Engineer: The target is a DUF4440 domain-containing protein from Vulcanimicrobium alpinum: MTTADAEHVEATVRALYAAFLEGDRARADALIADGFTFTSPYDDRIDRAAYFERCFPHGDRFKVFEIERVAVVRDDAFVSYRAALVDATTFSNADFVEVRGGRIQSAQVYFGASYRKGRFVPLPGT

The starting nanobody is: QVQLVESGGGLVQAGGSLRLSCAASGYIDDVFRIGWFRQAPGKEREGVAAMWLSDDYTLYADSVKGRFTISRDKGKNTVYLQMDSLKPEDTATYYCAARTRKDYVIGAYQWGQGTQVTVSS

Modelled complex:
């Protein structure tokens, strides 16, 4: 893995988060592979169409989304971020993202705890 | 903050056309999406058309697809809504709205004051 290759993986991954937060479906569609799968506590390896129907619209709920780290290992990335929703819920998550040929093949979200006013609350969207 | 001023509304016969304008000023560099909403009396405000400024991607409500076109003049910081084949049910107050993102902070919608469109039979 060259430094230029790692920078390209990171840029691709960061671009997907930007498209999600902005609701830019055309940009997100261009960044993900035809066989894209998405996994979270709510969704078990859902396909591209289901991702755009069930998950992508939730980007409108974010007030703050701060990527803390992107760690690239070969063609994959681990991403940690902190977020705040418009309803004042805050949380930290980690994602594992696979990239092949400049496109995102899969994303898996690991939920951290959610808080409101310093108190633990159930996960967002539950 | 972003200031939005709509113009171009008015009274038009069914089947006619209007072009609405939305002039944006202020802190416009952070606007990632701008669009048009409408609200008829007694109804909820609904999205009509939107444009993402980084790639000019557009999205339309099903009720206006093929009749309305959103476009922009980047040099004048102005977004347009060309409305063709107007119907009485298009009668509403039309609002321009913008959203911003700066670094990791996503802004709420910034709204114009609205412009009235009335379509007569």
């Amino acid at each position: 893995m060259t430094t230029a290759d790692a920078e390209h993986v990171e840029a691709t991954v960061r671009a997907l988060y930007a498209a999600f937060l902005e609701g830019d479906r055309a940009r997100a569609d261009a960044l993900i592979a035809d066989g894209f799968t998405f996994t979270s506590p709510y969704d078990d390896r859902i396909d591209r169409a289901a991702y755009f129907e069930r998950c992508f619209p939730h980007g409108d709920r974010f007030k703050v989304f701060e990527i803390e780290r992107v760690a690239v290992v070969r063609d994959d990335a681990f991403v940690s971020y902190r977020a705040a929703l418009v309803d004042a819920t805050t949380f930290s998550n980690a994602d594992f993202v696979e990239v092949r040929g400049g496109r995102i093949q899969s994303a898996q979200v690991y939920f951290g705890a959610s808080y409101r006013k310093g108190r633990f609350v159930p996960l967002p969207g539950t | 903050q972003v200031q939005l001023v709509e113009s171009g509304g008015g009274l038009v016969q069914a089947g006619g056309s209007l072009r609405l304008s939305c002039a944006a000023s202020g802190y416009i560099d952070d606007v990632f999406r701008i669009g048009w909403f409408r609200q008829a009396p007694g109804k909820e405000r609904e999205g009509v058309a939107a444009m993402w400024l980084s790639d000019d991607y557009t999205l339309y409500a099903d009720s206006v697809k093929g009749r309305f076109t959103i476009s922009r003049d980047k040099g004048k910081n102005t977004v347009y809504l060309q409305m063709d084949s107007l119907k009485p049910e298009d009668t509403a107050t039309y609002y321009c709205a913008a959203r911003t993102r700066k670094d990791y902070v996503i802004g709420a919608y910034q709204w114009g004051q609205g412009t009235q469109v009335t379509v007569s039979s």

With each chain numbered sequentially, how does it sit?

Analyst: These structures and outcomes are computed predictions, and nothing about binding has been measured. In CDR1, Phe32 rests on target Glu22, while Arg33 hydrogen-bonds to that residue's backbone and forms a salt bridge with target Asp60. In CDR2, Trp52 covers target Glu22 to Asp24, Tyr57 lies against target Arg25 and Ala26, and Asp55 sits near the like-charged target Asp24.

In CDR3, Arg99 and Arg101 form salt bridges with target Asp60 and Glu22 respectively. Tyr104 and Ile106 run along a target strand, making backbone hydrogen bonds to its Phe65 and Lys63.

Engineer: What does Phe32Tyr + Arg101Ile do?

Analyst: Predicted affinity falls sharply, and no reliable pose emerges. Both original residues touch target Glu22. Isoleucine cannot replace the salt bridge, a plausible cause, though tyrosine's added hydroxyl may contribute.

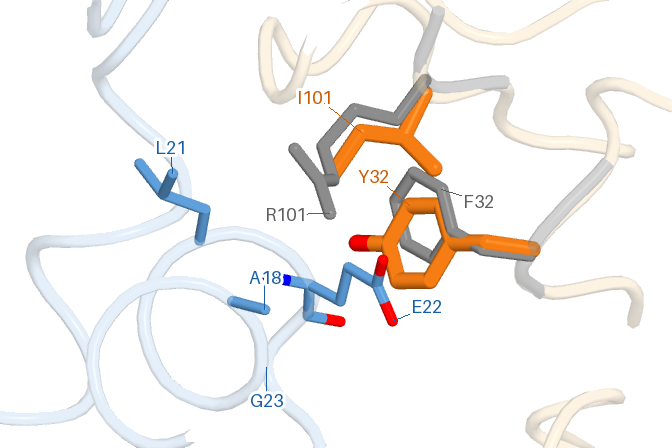
Phe32Tyr + Arg101Ile overlaid on the earlier pose near target Glu22, with old side chains gray, new ones orange and target residues blue. Each close-up shows one of several predicted models, with close polar atoms joined by dashes; the discussion ignores those that don't recur across predictions.

Engineer: And Ile28Thr + Ile34Val + Thr100Val?

Analyst: This step ranks far worse, with no dependable placement. None of these CDR1 and CDR3 residues steadily touches the target to begin with, so contacts don't explain the loss.

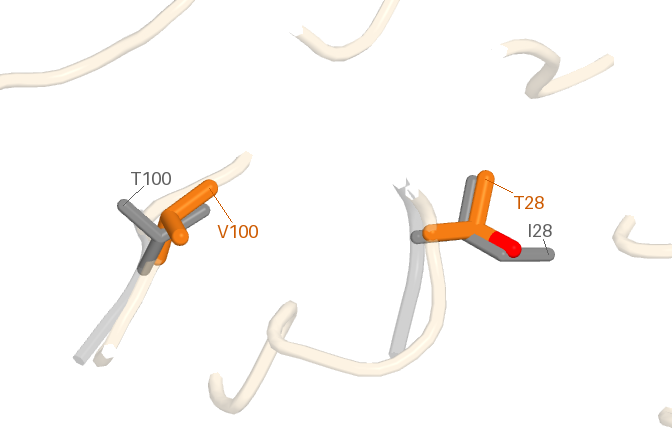
Ile28Thr and Thr100Val overlaid on the earlier pose.

Engineer: How about Tyr57Arg + Tyr104Ala + Ile106Thr?

Analyst: It is predicted to bind much more weakly, and its pose is uncertain. Tyr104 normally covers target Val64 and Glu66, and Ile106 covers target Phe62 to Val64. Smaller side chains probably give up that packing, while Arg57 could face repulsion from target Arg25.

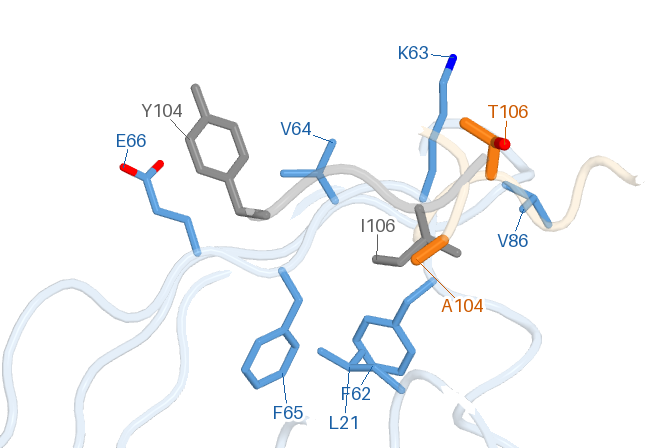
Tyr104Ala and Ile106Thr overlaid beside target Phe62 to Glu66.

Engineer: What about Phe32Glu + Arg101Trp + Ile106Asp?

Analyst: These swaps are predicted to impair binding severely, leaving no clear pose. They put an acid near target Glu22, remove its positive partner and add charge at a hydrophobic contact. Any of these could hurt.

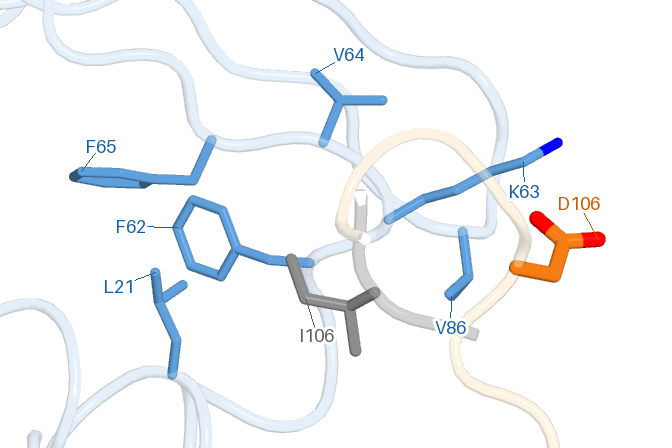
Ile106Asp overlaid near target Leu21, Phe62 and Val64.

Engineer: Then Asp55Tyr + Arg99Pro?

Analyst: It ranks far worse and cannot be placed reliably. Tyrosine removes the like charge near target Asp24, but proline gives up the bridge to target Asp60 and may distort CDR3.

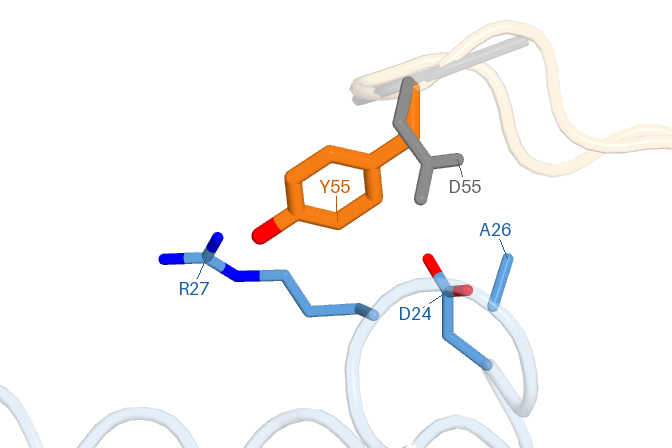
Asp55Tyr overlaid near target Asp24, Ala26 and Arg27.

Engineer: How does Arg101Ile + Tyr104Arg + Val105Gln fare?

Analyst: Predicted affinity falls steeply, with no settled pose. Val105 only grazes target Lys63, so losing the bridge to target Glu22 or changing the strand packing seems likelier to matter.

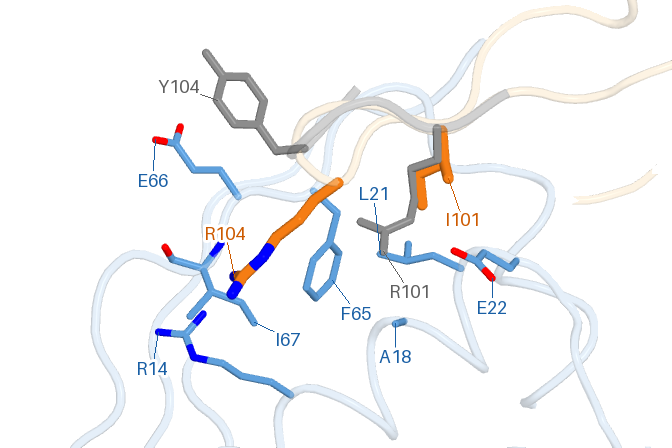
Arg101Ile and Tyr104Arg overlaid near target Glu22, Phe65 and Glu66.

Engineer: And Arg99Gly + Arg101Asp + Tyr104Leu?

Analyst: That is predicted to bind far more weakly, without a trustworthy pose. Both bridging CDR3 arginines are gone, and Asp101 would probably repel target Glu22. Leucine's effect cannot be separated out.

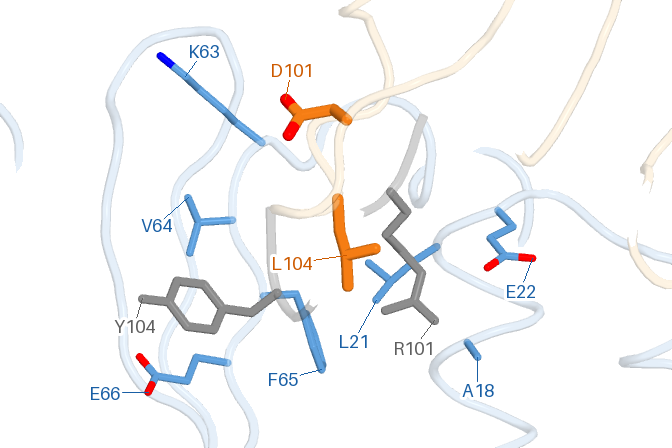
Arg101Asp and Tyr104Leu overlaid near target Glu22, Val64 and Glu66.

Engineer: What happens with Asp55Ser + Tyr57Leu?

Analyst: It ranks worse. Ser55 trades the like-charge contact for a hydrogen bond to target Asp24, but Leu57 keeps only target Ala26. Elsewhere, Arg33 loses its hydrogen bond and Ile106 loses contact with target Phe62 and Lys63. These losses seem to outweigh the local gain.

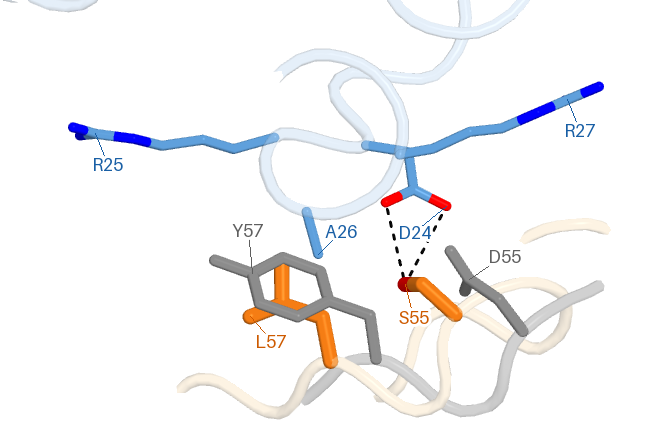
Asp55Ser + Tyr57Leu beside target Asp24 to Arg27.

Engineer: What of Arg33Lys + Tyr57Gly?

Analyst: Predicted affinity is about unchanged, so the starting sequence remains the working design. Lys33 merely brushes target Glu22, lacking arginine's hydrogen bond and salt bridge, and Gly57 makes no steady contact. Apparently neither original side chain is essential.

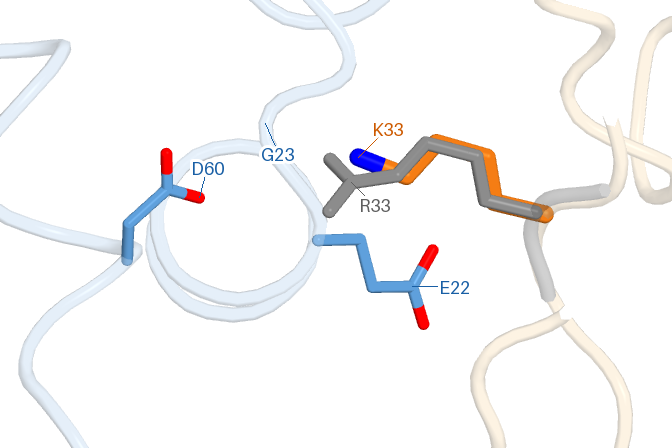
Arg33Lys near target Glu22, Gly23 and Asp60.

Engineer: And Phe32Tyr + Arg101Tyr?

Analyst: The pair ranks far worse, with the pose unresolved. A ring cannot supply the positive charge facing target Glu22. However, Phe32Tyr is shared with the first step, so it remains a suspect too.

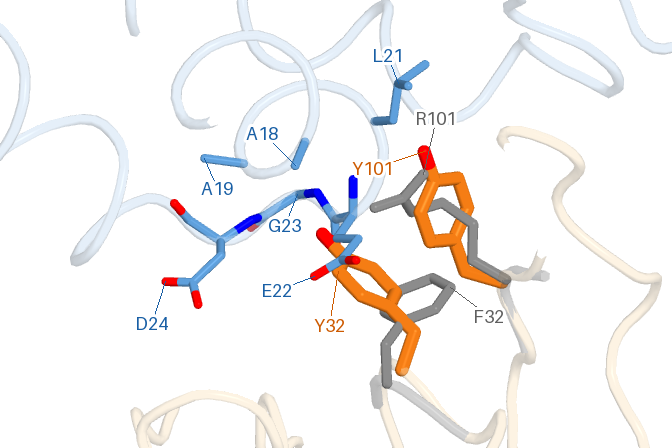
Phe32Tyr + Arg101Tyr overlaid near target Ala18 and Glu22.

Engineer: How about Asp55Trp + Arg99His?

Analyst: It is predicted to impair binding greatly, and no firm placement appears. Histidine is shorter than arginine and mostly neutral, so it probably cannot maintain the bridge to target Asp60. Tryptophan's bulk may also fit poorly.

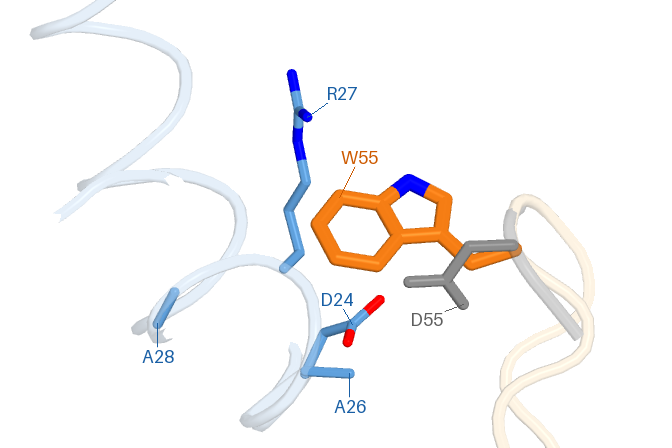
Asp55Trp overlaid near target Asp24, Ala26 and Arg27.

Engineer: What does Asp103Ser + Ala108Asp do?

Analyst: Predicted affinity falls a long way, and the pose becomes unreliable. Neither original CDR3 residue has a steady target partner, so the contacts offer no explanation.

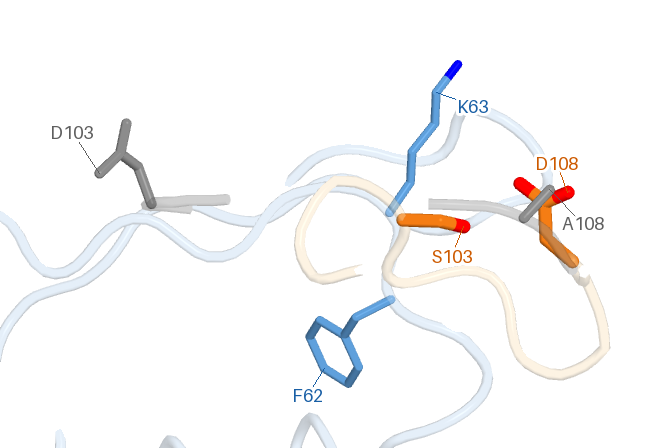
Asp103Ser + Ala108Asp overlaid near target Phe62 and Lys63.

Engineer: And Thr100Val + Asp103Gly?

Analyst: It is predicted to bind much more tightly and becomes the working design. Neither position steadily touches the target, before or after. Glycine might let CDR3 turn more comfortably between its contacting residues, but that is conjecture. Thr100Val also appears in an earlier losing step, and neither swap is tested alone.

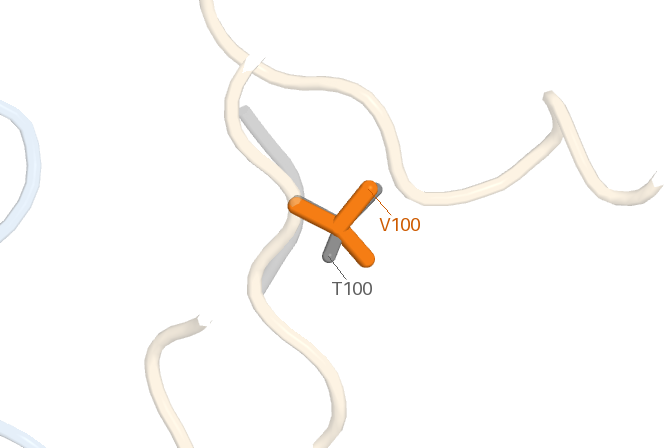
A close-up of Thr100Val.

Engineer: From there, what does Tyr57His + Arg101Ile do?

Analyst: It ranks far worse, so the working design stands. His57 exchanges tyrosine's packing for a hydrogen bond to target Asp24, and Asp55 no longer sits close to that acid. But Ile101 hardly reaches target Glu22, again suggesting that the salt bridge matters.

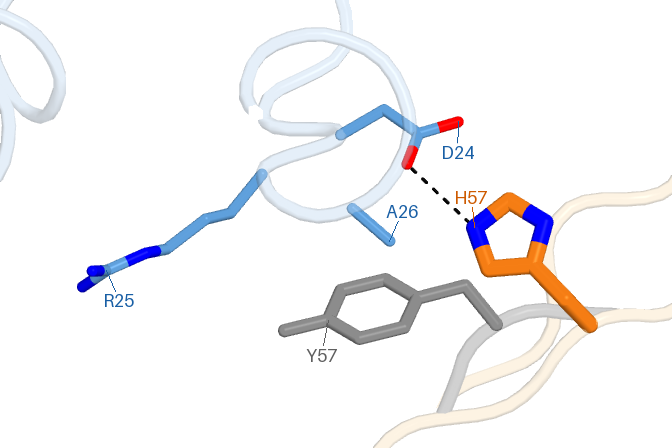
Tyr57His beside target Asp24, Arg25 and Ala26.

Engineer: And Asp55Leu + Tyr57Thr + Tyr104Asn?

Analyst: Predicted affinity rises, and all three swaps are kept. Leu55 removes the like charge and nestles against target Ala26 and Arg27 in a helix, while Thr57 retains contact with that alanine. Asn104 preserves the backbone bond to target Phe65 and lies against target Phe65 and Glu66.

Elsewhere, Trp52 gains a hydrogen bond to the backbone of target Gly23, Ser54 gains one to target Asp24, and Arg101 reaches target Ala18, although Arg33 loses its hydrogen bond. Less repulsion may help CDR2 settle, but no single swap can take the credit.

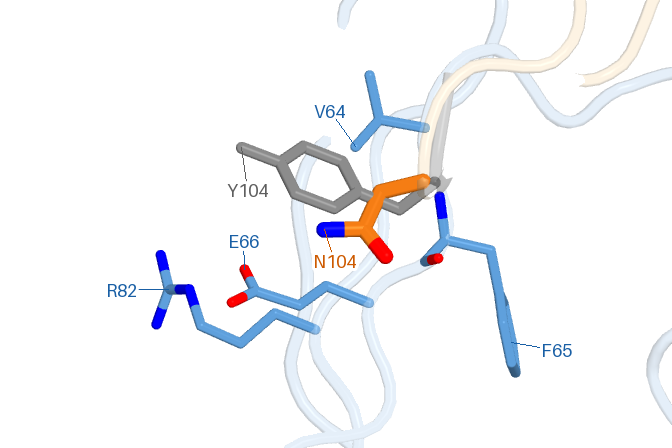
Tyr104Asn beside target Val64, Phe65 and Glu66.

Engineer: Which design is best overall?

Analyst: The one carrying Asp55Leu + Tyr57Thr + Thr100Val + Asp103Gly + Tyr104Asn, which ranks far better than the start: QVQLVESGGGLVQAGGSLRLSCAASGYIDDVFRIGWFRQAPGKEREGVAAMWLSLDTTLYADSVKGRFTISRDKGKNTVYLQMDSLKPEDTATYYCAARVRKGNVIGAYQWGQGTQVTVSS

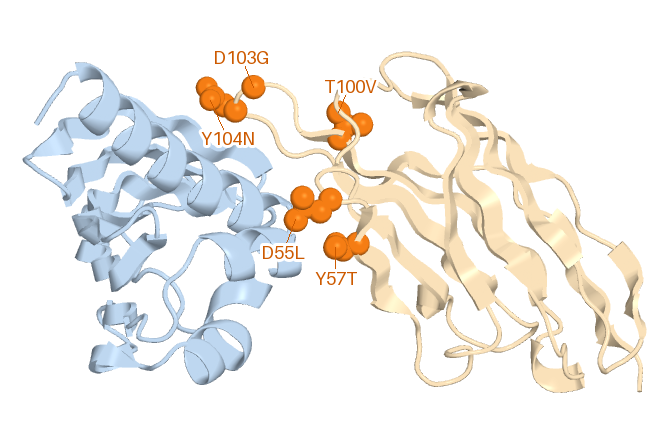
The final complex, with the target pale blue, the binder pale orange and changed side chains as orange spheres.

Engineer: So what does this target want from a binder?

Analyst: The predictions favor arginines at binder positions 99 and 101, facing target Asp60 and Glu22. Every step replacing either ranks far worse, though always with other swaps present. They also favor hydrophobic Ile106 against target Leu21 and Phe62 to Val64, with backbone pairing along the strand, where position 104 need not be aromatic.

Around target Glu22 to Arg27, the best design keeps aromatic Phe32 and Trp52, uses Ser54 for a hydrogen bond and places uncharged leucine at 55. Positions 33 and 57 seem more forgiving, and Val100 with Gly103 is favored despite making no steady contact.

The predictions argue against removing the bridging CDR3 arginines, adding acids opposite target acids or making position 106 polar. A new hydrogen bond does not guarantee a better-ranked design when packing or a salt bridge is lost with it.